User: How can a minibinder cover a patch of oily side chains on a helix and strands while also satisfying the charged groups and exposed backbone around it? The target is a DUF2493 domain-containing protein from a Nitrospiraceae bacterium.

Target sequence: MMWYLVSGSRDFPDESLVRETIRRVVQSTDTLLHGGARGVDTWCAEEAKQCGATVLHRPARWETYGRSAGMQRNTDMLKEVVEQADPYHVFLFWDGQSRGTAHMLLMVRKRKLPHTLILPE

Starting binder: QKKKKIKKLVKEFKKKVKSKGKKVDPEVEKLLKNAGSEEELQRIIAKKSPRARILIVIYWLLIQRVLRSQ

The two are predicted to dock like this:
Amino acid sequence: MMWYLVSGSRDFPDESLVRETIRRVVQSTDTLLHGGARGVDTWCAEEAKQCGATVLHRPARWETYGRSAGMQRNTDMLKEVVEQADPYHVFLFWDGQSRGTAHMLLMVRKRKLPHTLILPE
Amino acid sequence: QKKKKIKKLVKEFKKKVKSKGKKVDPEVEKLLKNAGSEEELQRIIAKKSPRARILIVIYWLLIQRVLRSQ
Repeated sequence: MMWYLVSGSRDFPDESLVRETIRRVVQSTDTLLHGGARGVDTWCAEEAKQCGATVLHRPARWETYGRSAGMQRNTDMLKEVVEQADPYHVFLFWDGQSRGTAHMLLMVRKRKLPHTLILPE
Repeated sequence: QKKKKIKKLVKEFKKKVKSKGKKVDPEVEKLLKNAGSEEELQRIIAKKSPRARILIVIYWLLIQRVLRSQ
């Protein structure tokens, strides 16, 4: 009944925080959408599967878009969740530096979409 | 029934905050008790620490789910 879009830094330092967050909010009737990157994306996907939720993977199309593939994938995922889900929430686990997560953050804030930014301590 | 479930969730939130030696922010308590809007949530969490932000959001989302349940 609820969709979660997750985005996060590959080197986000607090795996237990990411896993606990997802485990606490995701239920078996929910959908989790992720980009398949190492770190946050993988941790969220694993936890959502253990909760029995539907997990949707949207890999970047590097062969088609080259260096812009990550941004295009992020744009496409956001469009998908906005168009397909009611309700939804965007979790952003950002180390303060990674550009992919920063891009998603800018898009969700510009459109005032429901989200939570999570930084390491 | 929904009101009872929300009260239980707010009680759990307060217990978690107090177990960390911290004082429950009345503005956060009101947000959760009244199932406040996304806009109100964002305004309140904007100045919270990362850990406080996550805890508030977890309970806010759980409450939204109670409101949408059958």

Model: It must bury nonpolar surface without stranding polar groups. Here the binder's fourth helix lies across the patch, with its third helix alongside. All structures and effects that follow are computed, and none is confirmed by experiment. Each mutant is compared with the baseline, the best design so far.

User: Does I58F+R65K leave predicted binding better or worse?

Model: Much worse. Binder Ile58 rests against target Arg24 and Val25, while binder Arg65 hydrogen-bonds to target Gln27 and forms a salt bridge with Asp30. The mutant has no reliable placement. Phenylalanine may crowd the site, or lysine may miss arginine's bonds despite keeping its charge.

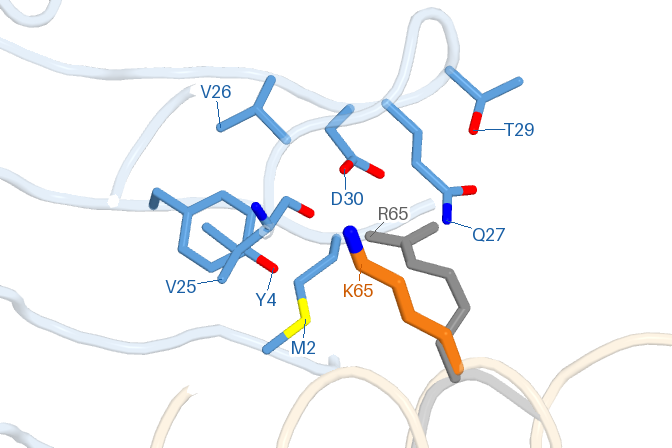
R65K overlaid on the baseline pose near target Gln27 and Asp30, with the old side chain gray, the new one orange and target residues blue. Dashes in these pictures mark polar contacts in a single prediction; a bond that most other predictions lack is treated as absent in the text.

User: Does R51S+V57F hurt or help in the model?

Model: It hurts. Binder Arg51 pairs with target Asp14, and binder Val57 sits against target Phe91 and Thr116. Serine removes a charge and phenylalanine adds bulk. Either could be responsible, and the mutant's position is too uncertain to tell.

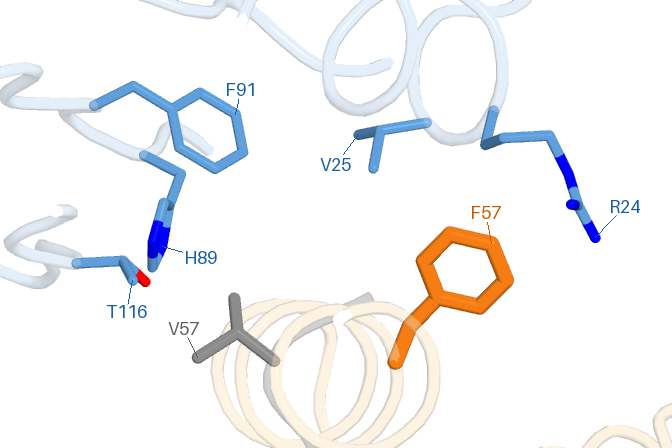
V57F beside target His89, Phe91 and Thr116.

User: Is V57I+R65M expected to weaken binding?

Model: Yes, greatly, and no convincing complex emerges. Isoleucine adds just one carbon at binder position 57, whereas methionine at 65 cannot form the salt bridge to target Asp30. That loss looks the likelier cause, though neither change is tested alone.

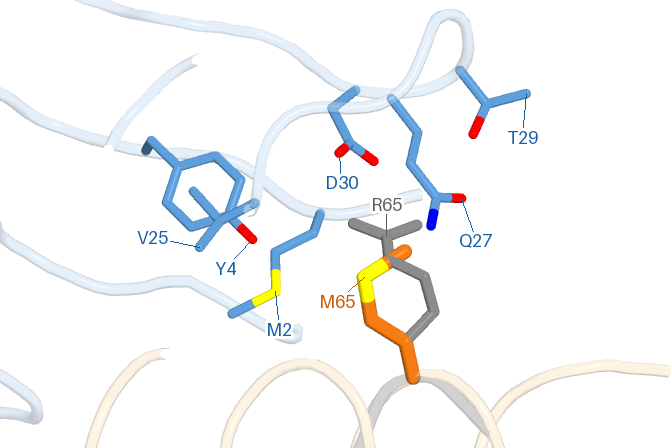
R65M overlaid on the baseline pose near target Gln27 and Asp30.

User: Consider R53Y. Does it raise, lower or preserve predicted binding?

Model: It lowers it sharply. Binder Arg53, on the fourth helix, hydrogen-bonds to the backbone of target Leu117. With tyrosine the binder finds no dependable position, perhaps because a rigid ring cannot reach that strand as flexible arginine does.

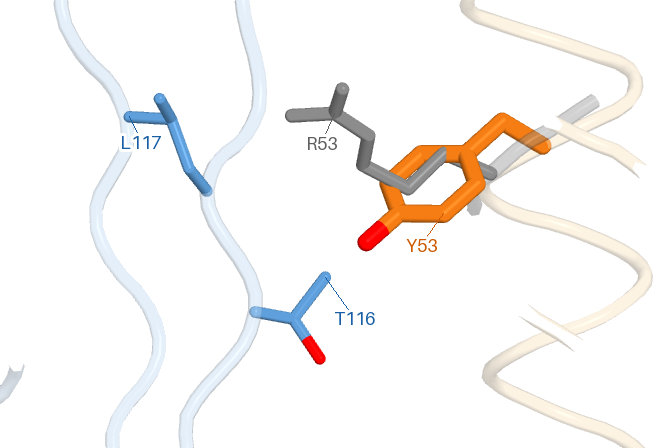
R53Y beside target Thr116 and Leu117.

User: Should L41F be avoided?

Model: No, it gives a large predicted boost and becomes the baseline. Binder Leu41, on the third helix, has no lasting target contact, and phenylalanine only grazes target His89, His115 and Thr116. Elsewhere, binder Gln42 gains a hydrogen bond to target His115, binder Arg51 a salt bridge to target Glu121, and binder Leu61 packing against target Tyr4, while binder Ile54 and Ile58 lose some packing. The ring may help indirectly, by adjusting how the helices sit.

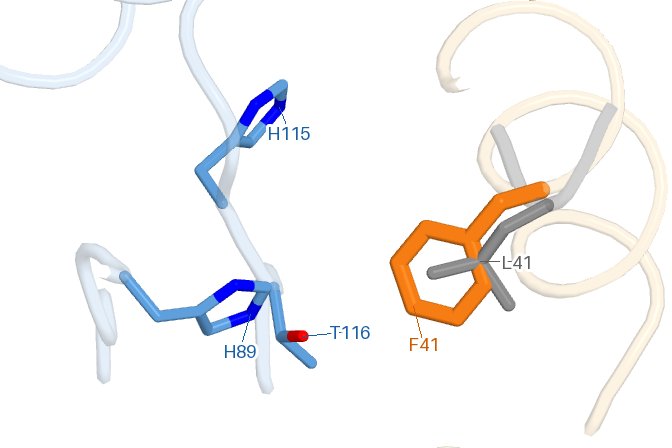
L41F near target His89, His115 and Thr116.

User: Is Q42L+R65S predicted to bind better or worse than that baseline?

Model: Far worse. Binder Gln42 hydrogen-bonds to both the backbone and side chain of target His115. Binder Arg65 now bonds to target Tyr4, Gln27, Asp30 and the Val25 backbone. Leucine's side chain cannot hydrogen-bond and serine is very short, so both anchors probably suffer; the binding mode is left unresolved.

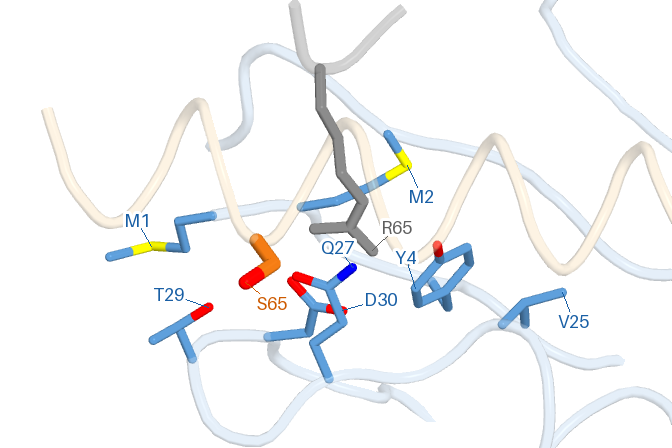
R65S overlaid on the baseline pose near target Tyr4, Gln27 and Asp30.

User: Does Q42E help or hurt predicted binding?

Model: It hurts badly. The binder docks differently, and its Glu42 merely brushes target Arg24, having left His115. Glutamate has glutamine's shape but adds charge and lacks the amide hydrogens, which suggests that this position needs a neutral hydrogen-bond donor.

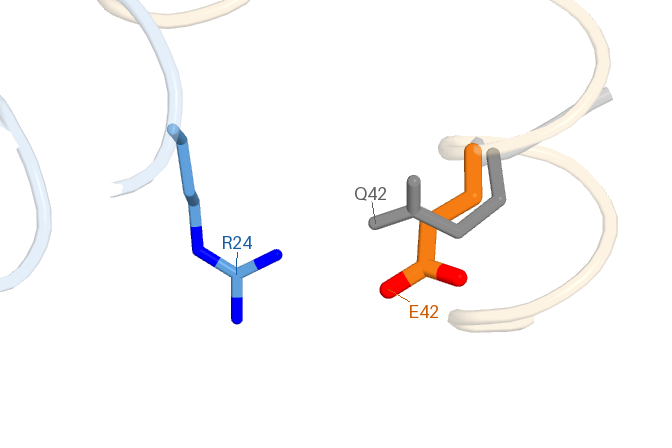
Q42E near target Arg24, with the old binder overlaid on the new pose.

User: Does Q42M+P50L weaken binding in the model?

Model: Yes, severely, with no trustworthy arrangement of the chains. Methionine removes the binder amide that faces target His115. Leucine replaces binder Pro50, which lies against target Leu17, Leu119 and Glu121 at the start of the fourth helix. Losing the amide could be enough, so leucine's own effect is unknown.

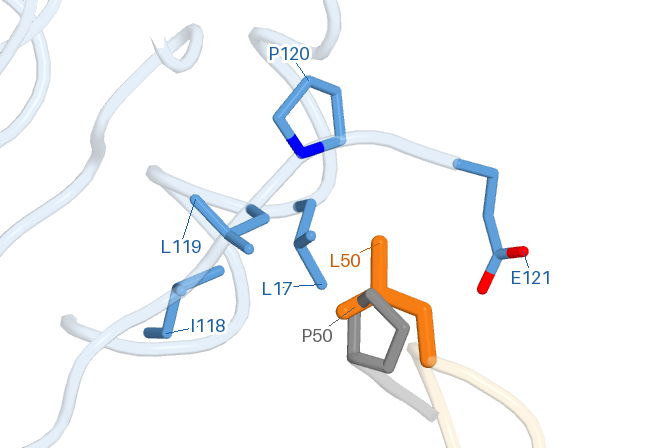
P50L among target Leu17, Ile118, Leu119 and Glu121.

User: Take R65N. Does predicted binding rise, fall or hold?

Model: It falls steeply, and the binder has no clear placement. This isolates binder Arg65, which lies along target Met2 and Gln27 while reaching Tyr4, Asp30 and the Val25 backbone. Asparagine is short and neutral. Given the lysine, methionine and serine mutants too, the site seems to need arginine's length, charge and multiple donors together.

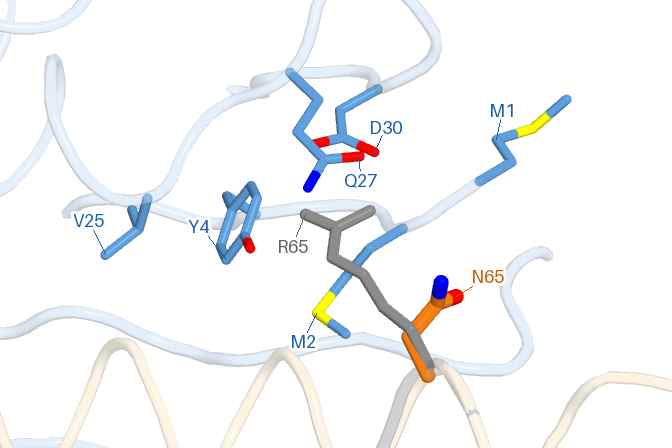
R65N overlaid on the baseline pose near target Met2, Tyr4, Gln27 and Asp30.

User: Is Q1N+L62N one to avoid?

Model: No, predicted binding improves, and both changes join the baseline. Binder position 1 makes no steady target contact with either residue, and position 62, on the fourth helix, only skims target Gln27 before and after. The contacts do not explain the gain or show which change supplies it.

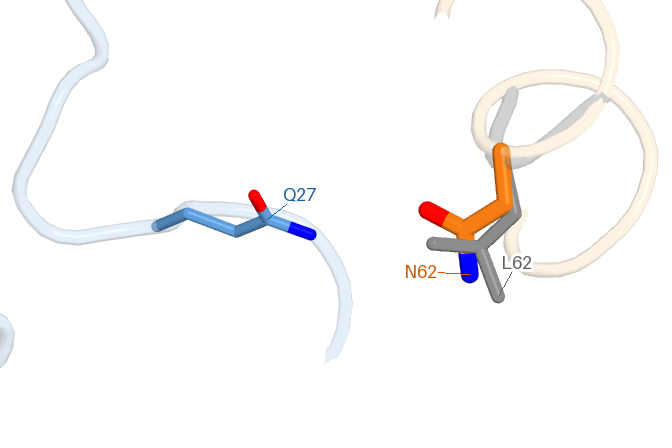
L62N near target Gln27.

User: Does R51P+L61Q leave modelled binding better or worse?

Model: Much worse. Binder Arg51 by now pairs with target Asp14, Glu20 and Glu121, while binder Leu61 nestles among target Met2, Tyr4, Val25, His89 and Phe91. The mutant adopts another pose, with its Pro51 out of contact and its Gln61 bonding to target Thr21 and Arg24. Both the lost charge and a polar group in an oily pocket are plausible causes.

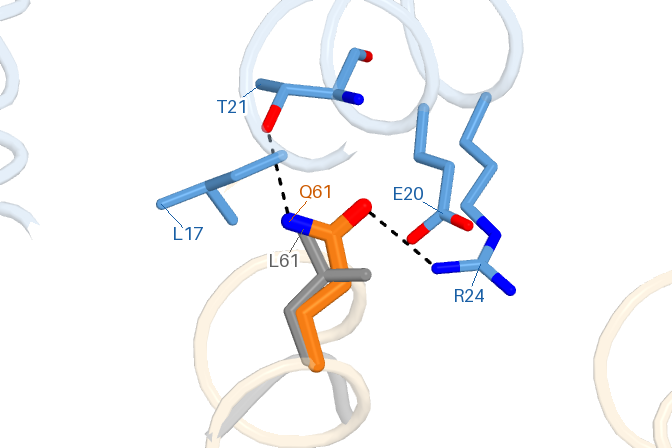
L61Q near target Thr21 and Arg24, with the old binder overlaid on the new pose.

User: Does R51S alone hurt or help?

Model: It hurts predicted binding greatly. Serine gives up all three salt bridges, a hydrogen bond to target Ser16 and packing on Leu17. The binder shifts, and its Glu38 and Gln42 lose contacts with target His115. A long positive side chain facing this acidic cluster apparently steadies the wider interface.

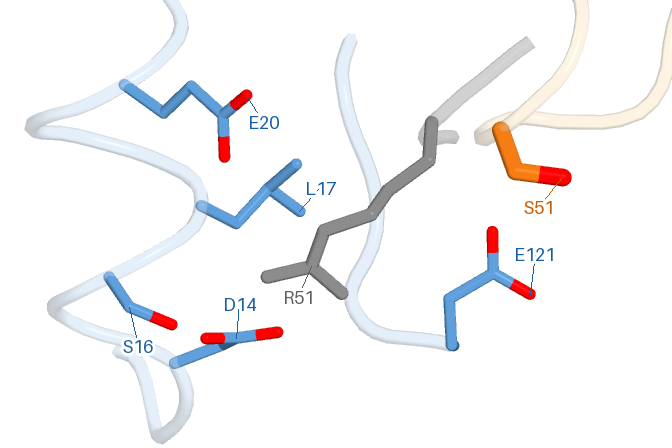
R51S near target Asp14, Ser16, Leu17, Glu20 and Glu121.

User: Would Q42N+N62K weaken predicted binding?

Model: Yes, by a wide margin. Neither new side chain holds a target contact, the pose slips, and binder Arg51 loses target Asp14, Ser16 and Leu17. Asparagine keeps the amide but may be one carbon too short for target His115, although the lysine could also contribute.

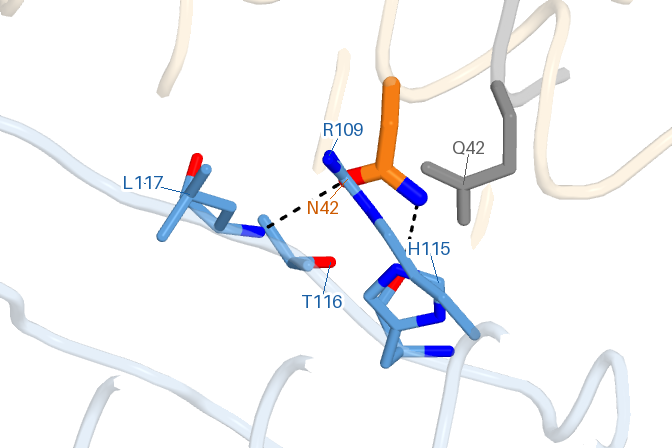
Q42N near target His115, Thr116 and Leu117.

User: Consider K16E+P50I. Is binding expected to rise, fall or stay level?

Model: It is expected to rise, and both changes carry forward. Binder Lys16, on the first helix, has no steady contact in the baseline, whereas glutamate forms a salt bridge with target Arg24. Binder Ile50 trades proline's contact with target Leu17 for Ile118 and Leu119, keeping Glu121. Binder Ile54 regains target Ile118, though binder Arg51 loses target Asp14. Charge pairing and nonpolar packing could each help, and their shares are unknown.

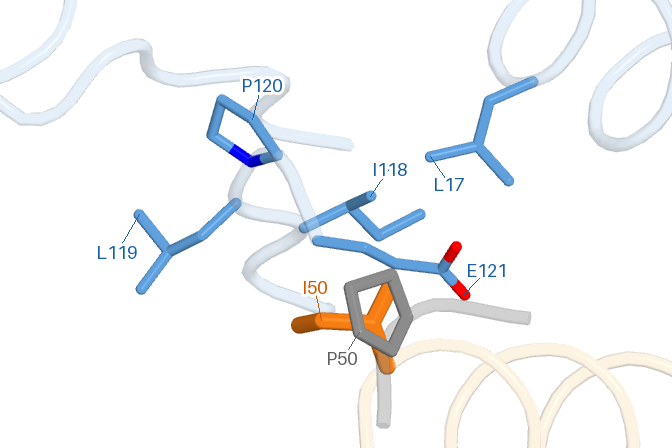
P50I among target Leu17, Ile118, Leu119 and Glu121.

User: Should E16D be avoided?

Model: Not necessarily; it is about neutral in the prediction, and the baseline keeps glutamate. Aspartate retains the salt bridge to target Arg24, with small contact shifts elsewhere, so this binder position seems to tolerate either length of acid.

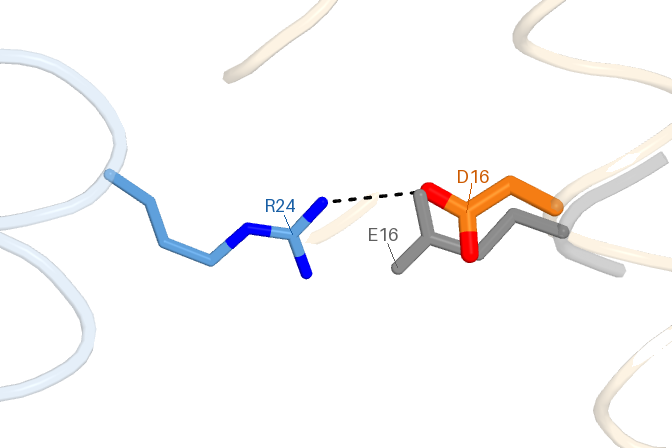
E16D beside target Arg24.

User: Is predicted binding better or worse with R53H+R65N?

Model: Far worse, with no credible docking. Binder Arg53 now lies against target Thr116 as well as bonding to the Leu117 backbone, and binder Arg65 still reaches target Tyr4 and Asp30. R65N is already very damaging alone on an earlier baseline, so this says little about histidine.

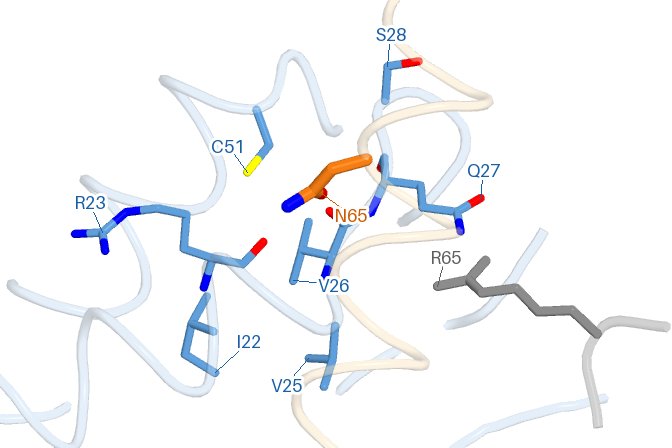
R65N overlaid on the baseline pose near target Val25, Val26 and Gln27.

User: Does R53Q+L55F help or hurt in the model?

Model: It hurts a great deal. Binder Gln53 only brushes target Leu117, losing the backbone bond and the packing on Thr116, and binder Val57 loses target His89. Binder position 55 scarcely meets target Arg24 with either residue. Together with R53Y, this points toward the missing arginine, without clearing phenylalanine.

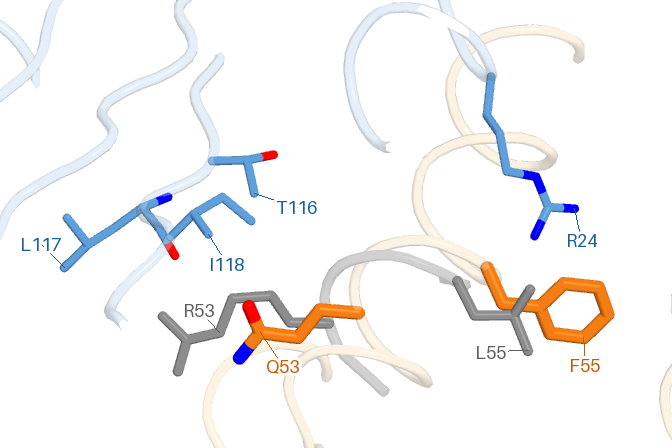
R53Q+L55F near target Arg24, Thr116, Leu117 and Ile118.

User: Which design comes out best overall?

Model: The one carrying Q1N+K16E+L41F+P50I+L62N, which has a confidently modelled interface and is predicted to bind far better than the starting binder.

Final sequence: NKKKKIKKLVKEFKKEVKSKGKKVDPEVEKLLKNAGSEEEFQRIIAKKSIRARILIVIYWLNIQRVLRSQ

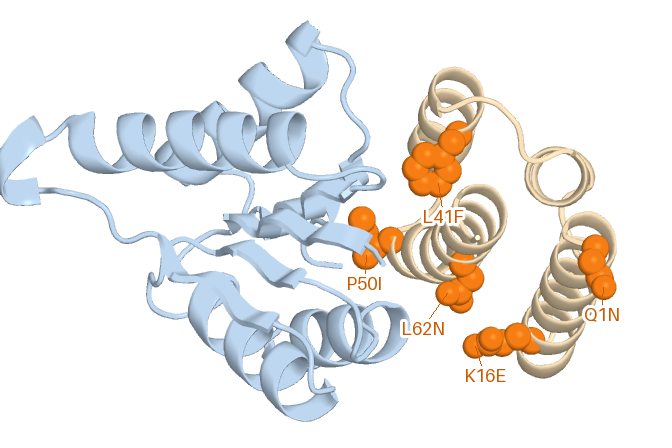
The whole final complex, with the target pale blue, the binder pale orange and side chains that differ from the start as orange spheres.

User: What does this target want from a binder?

Model: The predictions favor a nonpolar helix face held by long polar side chains. Binder Ile50, Ile54, Val57, Ile58 and Leu61 cover the patch around target Leu17, Val25, Phe91 and Ile118, and Phe41 near target His89 gives the clearest single gain. Single changes support four binder anchors: Arg51 for target Glu20 and Glu121, Arg53 for the Leu117 backbone, Arg65 for Tyr4, Asp30 and the Val25 backbone, and neutral Gln42 for His115. Either acid at binder position 16 suits target Arg24.

The predictions argue against shortening or neutralizing those arginines, or making position 42 acidic. Larger side chains at 57 or 58 and a polar one at 61 also look risky, though that evidence comes only from paired changes.